The target was thioredoxin H2-2 from flowering plants (Mesangiospermae), with the sequence: MMVINFTASWCGPCRTIEPAIKVLAAKFTDVIFVKIDVDELMSVSEEWKVQTMPTFVLVKKGMEVDKVVGAKKDELQRKIERQRF

The starting design was a 69-residue minibinder: MKEFYEKLIEKLVKKNFPEYEVVAAYLKEQTEDIVIFEVVIKDKEGKEYTIEFIFPSEEHREEILKALQ

Predicted structure:
């Protein structure tokens, strides 16, 4: 499973949650995280229909299986736990 | 070590970002638990972008390979 972290340089909450993302990456050794700056890669953020930063898209087989809008560490962890199986 | 992650990165980009091509991958950070790469990709016009991948450390090789399935 892959988690796409859509972020932006102007986004304070995006920067604040980064340490927690590293903790989750260390905890879930079967999950790969990708960080994408939406201002740099607007085509990708539009393709995934992302309008709020941060947004975390959980992806299996190239498709969204779940999404977390906002810097919601506990929700992100809970959804990763549900989907990684 | 680096070759393992480079092959993973190429597969992940091809599958999830198919309009982009991997140009280069640079090791940014490595700890006991995780490995972070900065990856340069390019679009069809040749414009380059940087994205960041966070992987589990290589000791979890089998679990990482399952993550691709």
């Amino acid at each position: 499973m892959m988690v796409i972290n859509f972020t932006a340089s102007w986004c304070g909450p995006c920067r604040t949650i980064e340490p927690a993302i590293k903790v989750l990456a260390a905890k879930f050794t079967d999950v790969i995280f990708v960080k994408i700056d939406v201002d740099e890669l607007m085509s990708v953020s539009e393709e995934w229909k992302v309008q709020t930063m941060p947004t975390f898209v959980l992806v299996k087989k190239g498709m969204e299986v779940d999404k977390v809008v906002g810097a919601k560490k506990d929700e992100l962890q809970r959804k990763i736990e549900r989907q990684r199986f | 070590m680096k070759e393992f992650y480079e092959k993973l990165i190429e597969k992940l980009v091809k599958k999830n970002f198919p309009e982009y091509e991997v140009v280069a991958a640079y090791l940014k950070e490595q700890t006991e638990d995780i490995v972070i790469f900065e990856v340069v990709i390019k679009d069809k016009e040749g414009k380059e972008y940087t994205i960041e991948f966070i992987f589990p450390s290589e000791e979890h090789r089998e679990e990482i390979l399952k993550a691709l399935q």

The site centred on a target β-strand, whose F33 and K35 formed backbone hydrogen bonds with I54 and E52 in the binder's third strand. Around this pairing, the binder covered the target's nonpolar M2, I32, L41 and V44 and met the helix carrying K22. All structures and outcomes described here were predicted by computation, and none was tested at the bench.

## Candidate 1

The binder substitutions E48Y and F55W, both in the third strand, were predicted to worsen binding. Position 48 made no lasting target contact in either form. Tryptophan met target I32 as phenylalanine had, while binder I51 lost target I36, so the larger ring may have disturbed nearby packing.

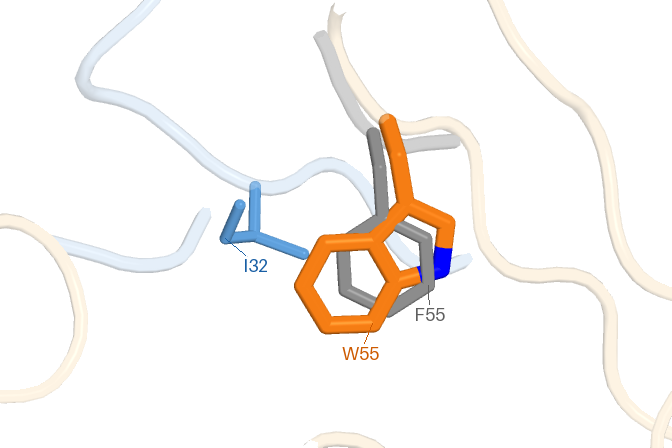
F55W beside target I32, with the old side chain in gray, the new one in orange and the target in blue. Throughout, dashed lines are the polar contacts of just the one model drawn; the text counts only contacts that most of the models share.

## Candidate 2

With E48R and Y49F, computed binding stayed about level. Residue 48 remained off the interface, and phenylalanine at 49 lay against target E40 and L41 just as tyrosine had, suggesting that the hydroxyl contributed little.

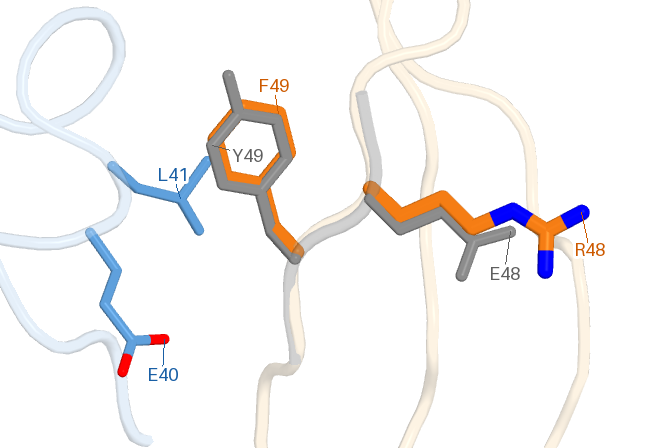
Y49F and E48R with target E40 and L41.

## Candidate 3

I36K and E48Q made no appreciable difference in silico. Binder I36, in the second strand, had only grazed target K22, and neither new side chain found a steady partner. Binder I54 lost its packing against target F33, at no evident net cost.

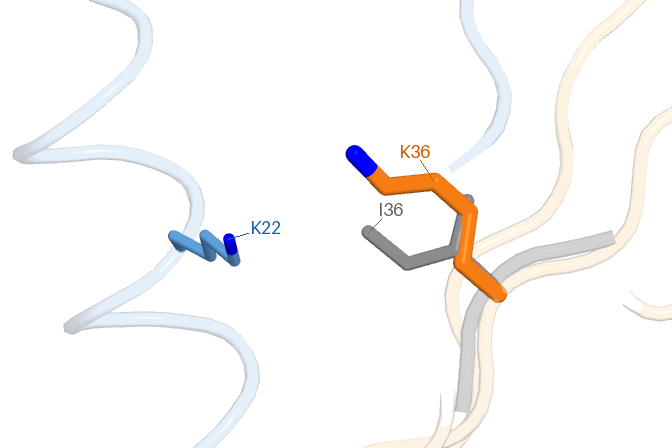
I36K near target K22.

## Candidate 4

The combination of N16M, I54Y and H60S underperformed in silico. Methionine in the first helix reached beyond target M2 to W48, V59 and G62, tyrosine added hydrogen bonds to target E18 and K35, and serine still touched target T29. However, binder F17 lost target M2, and binder D33 and I34 lost target A26. The new contacts may have come at the expense of existing ones.

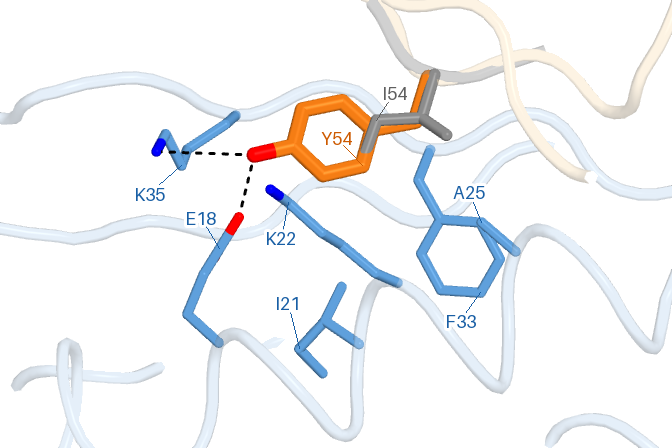
I54Y among target E18, K22, A25, F33 and K35.

## Candidate 5

Computed binding fell sharply with E52Q and P56K. Glutamine preserved the backbone hydrogen bond to target K35 but, being neutral, gave up the salt bridge. Lysine at 56 gained a hydrogen bond to the backbone of target A26 while removing a rigid proline from the third strand. Either the lost charge pair or the added flexibility could have been responsible.

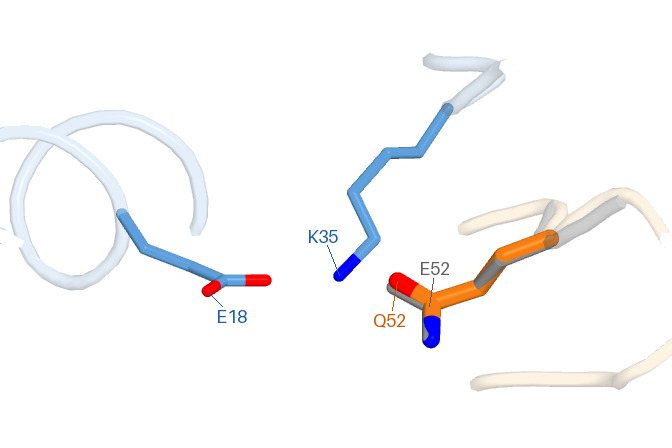
E52Q with target E18 and K35.

## Candidate 6

N16D, I51Y and I54K together were expected to reduce affinity greatly. The original residues had touched target M2, I36 and F33, respectively, but the new binder could not be placed reliably. Putting charges against nonpolar surfaces was a plausible cause, though there were no dependable contacts to support it.

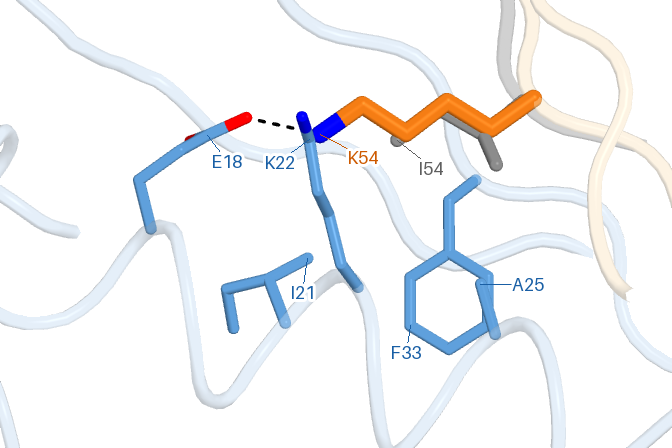
I54K with target I21, A25 and F33.

## Candidate 7

The modelled interface deteriorated with I36Y and Y49W. Tryptophan reached only the same target residues, E40 and L41. Tyrosine at 36 made no stable contact, and neighbouring binder I34 lost target K22, perhaps because the added bulk unsettled the fit against that helix.

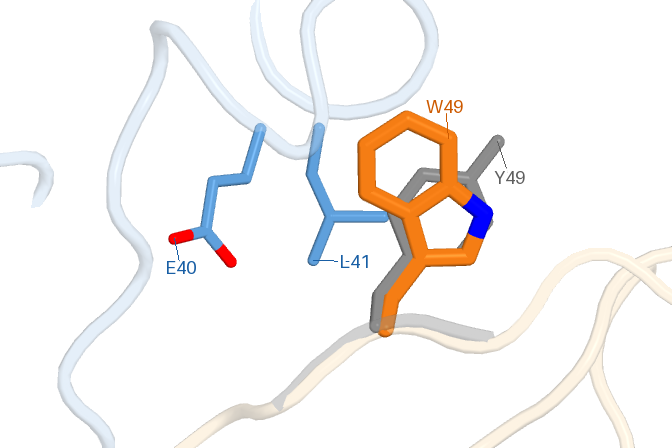
Y49W beside target E40 and L41.

## Candidate 8

K15R with Y20F outperformed the starting design in silico and replaced it as the running best. Arginine in the first helix extended the contact with target K61 to G62. Phenylalanine in the following loop stayed on target L41 and V44, a nonpolar patch that may have preferred a ring without a hydroxyl. Neither substitution was tried alone. The gain came although binder I51 lost target I36 and binder E19 now sat near the like-charged target E47.

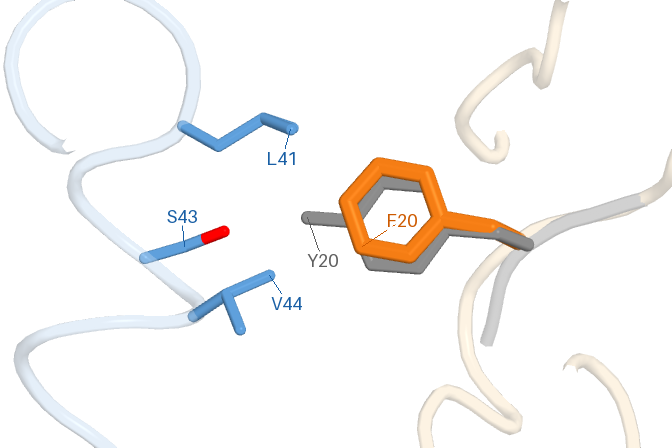
Y20F with target L41, S43 and V44.

## Candidate 9

Adding N16T, F53M and E63D left predicted affinity essentially unchanged. Threonine reached target W48 as well as M2, and methionine stayed on target V34. Aspartate in the second helix kept the hydrogen bond to target T29 and settled against T29 and D30. These extra contacts brought no net benefit, possibly because losing the aromatic ring at 53 offset them.

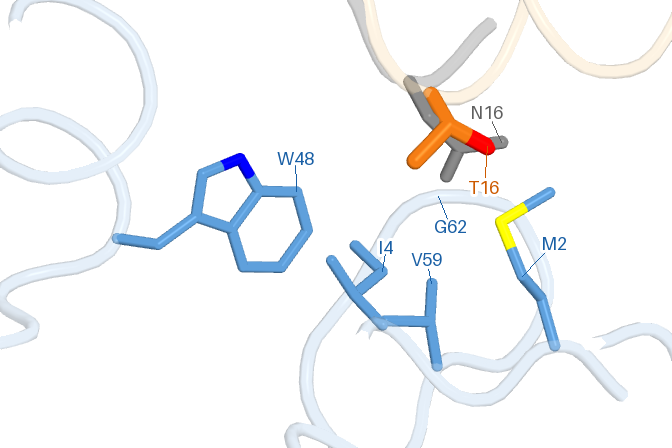
N16T among target M2, I4, W48 and V59.

## Candidate 10

The candidate carrying L12Y and A67F was predicted to bind worse. Tyrosine in the first helix touched target M2 in addition to I32. Phenylalanine in the second helix remained against target D30, but the backbone hydrogen bond to target M1 disappeared. The rings may have been too large for this part of the interface.

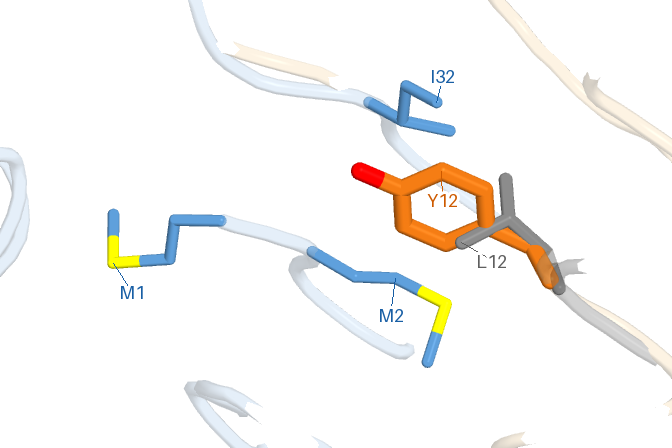
L12Y with target M1, M2 and I32.

## Candidate 11

E19L, I36Y and Q69I lowered computed binding. Leucine removed the negative charge near target E47 without forming a contact, and residue 69 still only brushed target K61. Tyrosine now leaned on target K22, which lost both its salt bridge to binder E29 and its contact with binder I34. As in candidate 7, a ring at 36 appeared to disrupt the hold on this lysine.

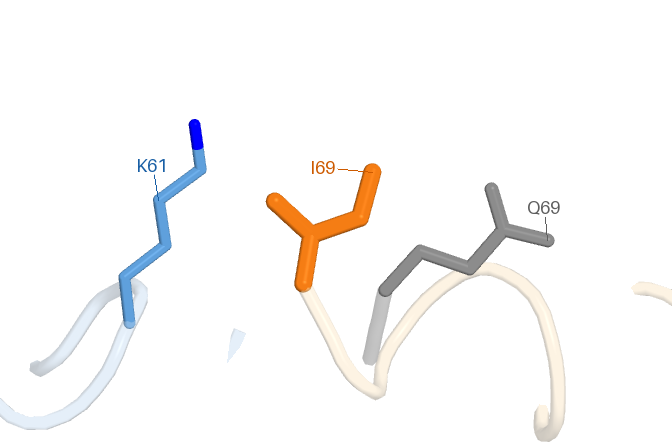
Q69I near target K61.

## Candidate 12

Two third-strand substitutions, I51W and F53Y, were expected to reduce affinity. Tryptophan turned glancing contacts with target V34, I36 and L41 into firm ones, while tyrosine stayed on target V34. The contacts did not explain the decline.

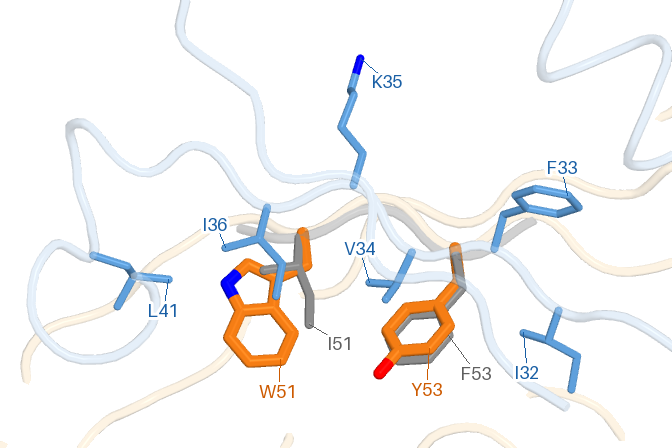
I51W and F53Y with target I32, V34, I36 and L41.

## Candidate 13

E10K and E63N performed much like the running best in silico. Position 10 in the first helix did not engage the target with either charge. Asparagine kept the hydrogen bond to target T29 and lay against T29 and D30, suggesting that position 63 did not require a charge.

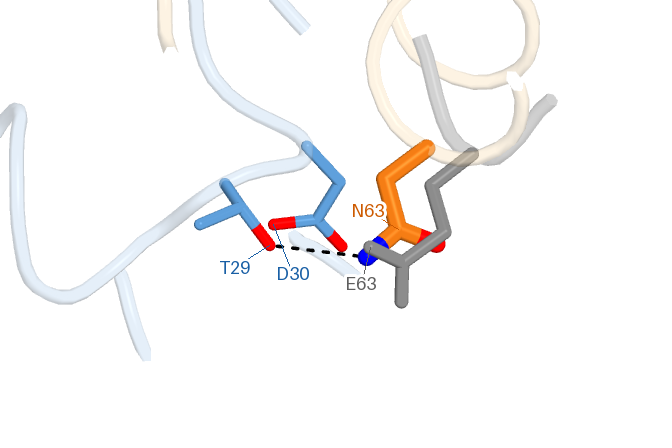
E63N beside target T29 and D30.

## Candidate 14

The modelled interface improved with N16T, F55I and A67V, and all three were carried forward. Threonine again added target W48, and isoleucine stayed on target I32. Valine gave up the backbone hydrogen bond to target M1 but nestled against M1, D30 and I32. Binder L8 and F53 also gained target I32, although binder L68 lost it. Compact, branched side chains may have let this nonpolar cluster close more snugly, but no single substitution could be credited.

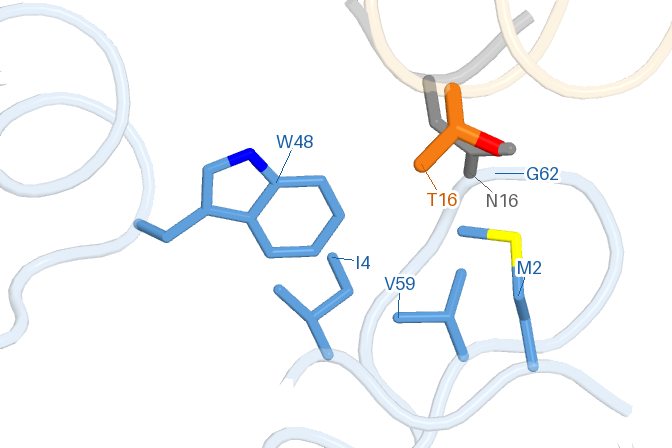
N16T with target M2, W48, V59 and G62.

## Candidate 15

Predicted affinity held steady after L8V, A25V and E63D. Aspartate restored a hydrogen bond to target T29 that the running best no longer made, whereas the shorter residue at 8 nearly lost target I32. These effects may have cancelled. Binder position 25, in the first strand, stayed off the interface.

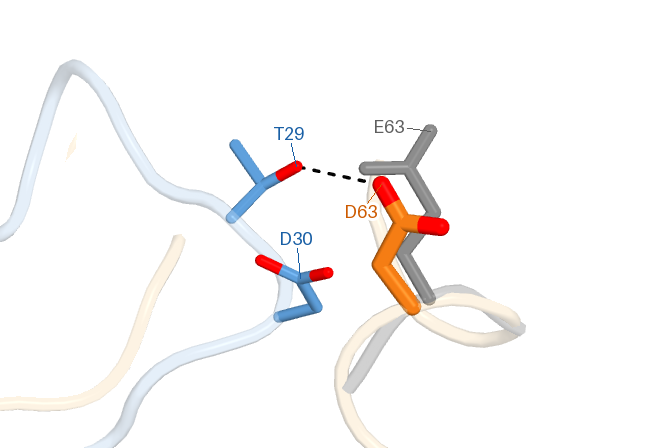
E63D beside target T29 and D30.

## Candidate 16

I41Q, E52N and Q69I were predicted to bind far worse than the running best. Residue 41 lost a faint contact with target L41, and residue 69 remained peripheral. Asparagine, like glutamine in candidate 5, kept the backbone pairing with target K35 but lost the salt bridge. Two large declines sharing this feature pointed to the charge pair, although neither isolated it.

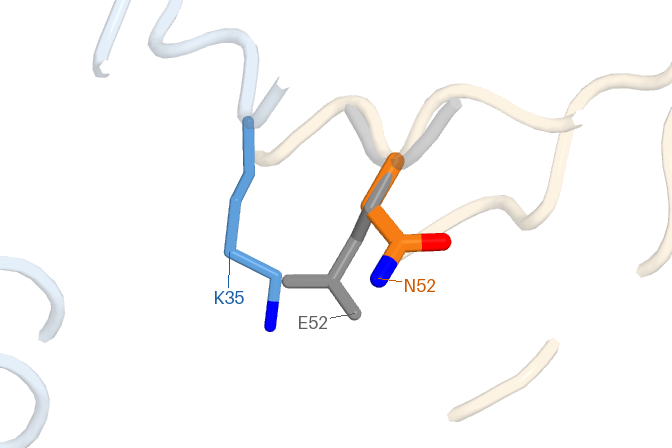
E52N beside target K35.

## Candidate 17

Computed binding went up with M1G, E19Q and E63D, giving a new running best. Glutamine replaced the likely repulsion from target E47 with a hydrogen bond, and aspartate again bonded to target T29 and touched D30. Binder residue 1 had no steady contact before or after. Since E63D had twice appeared in neutral candidates, E19Q was a plausible contributor, though its share was not separated.

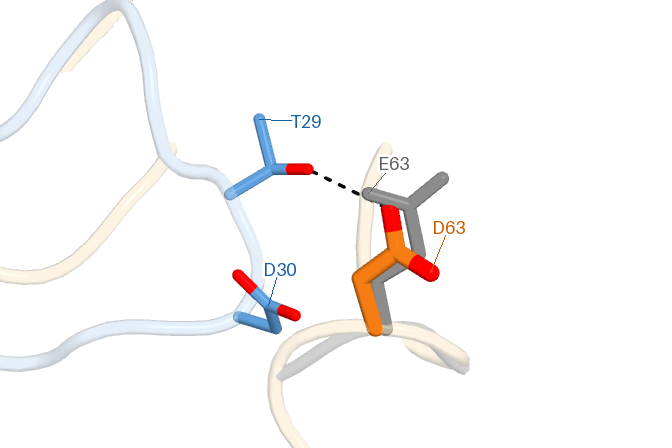
E63D with target T29 and D30.

## Candidate 18

F20A, Y49E and I54T underperformed in silico. Alanine lost target L41, and threonine kept the backbone pairing but no longer covered target A25 and F33. Binder Q19 also lost its bond to target E47. Glutamate gained target E40 and a hydrogen bond to the backbone of target M42, apparently too little to replace the nonpolar contact removed.

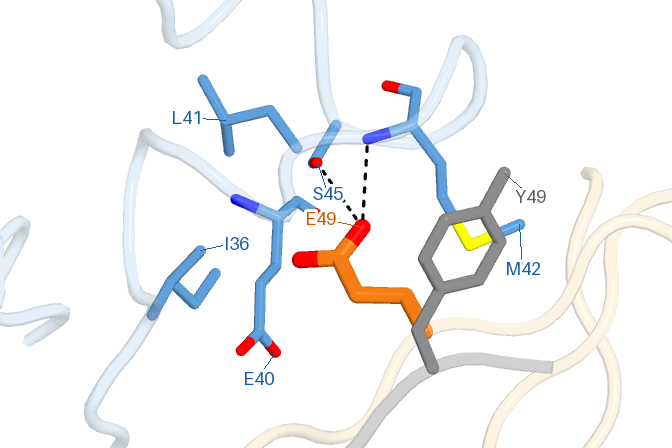
Y49E among target E40, L41 and M42.

## The resulting design and the target's preferences

Candidate 17 was the best overall and was predicted to bind far better than the starting design. It carried M1G, K15R, N16T, E19Q, Y20F, F55I, E63D and A67V in the sequence: GKEFYEKLIEKLVKRTFPQFEVVAAYLKEQTEDIVIFEVVIKDKEGKEYTIEFIIPSEEHREDILKVLQ

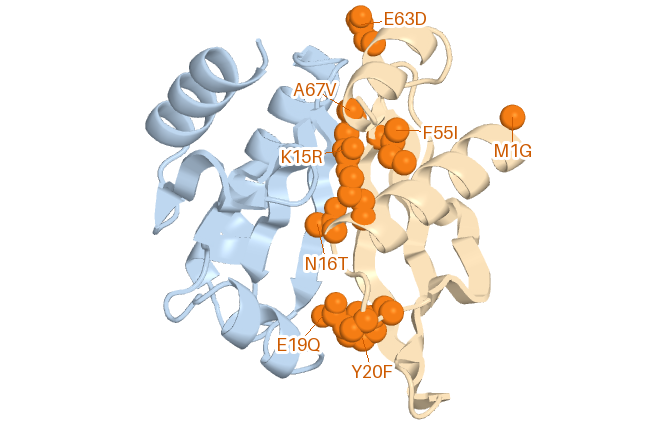
The final complex, with the target in pale blue, the binder in pale orange and side chains that differ from the start as orange spheres.

Because substitutions came in groups, preferences at single positions remained inferences. The predictions favored a binder strand paired with target F33 and K35, with glutamate at 52 for the salt bridge and isoleucine at 54 for nonpolar contact. Around target M2 and I32, they favored moderately sized side chains, namely binder L12, T16, I55 and V67, alongside F53. Binder F17 and F20 supplied nonpolar rings for the patch around target V44, and either tyrosine or phenylalanine served at 49. At the rim, the favored arrangement placed binder R15 by target K61, a neutral hydrogen-bonding residue at 19 opposite target E47, and a short polar residue at 63 beside target T29.

The predictions disfavored candidates that neutralized binder E52, replaced I54, trimmed F20 to alanine, or introduced larger rings at 12, 51, 55 or 67. They likewise argued against a ring at 36, where target K22 appeared best left to binder E29 and I34.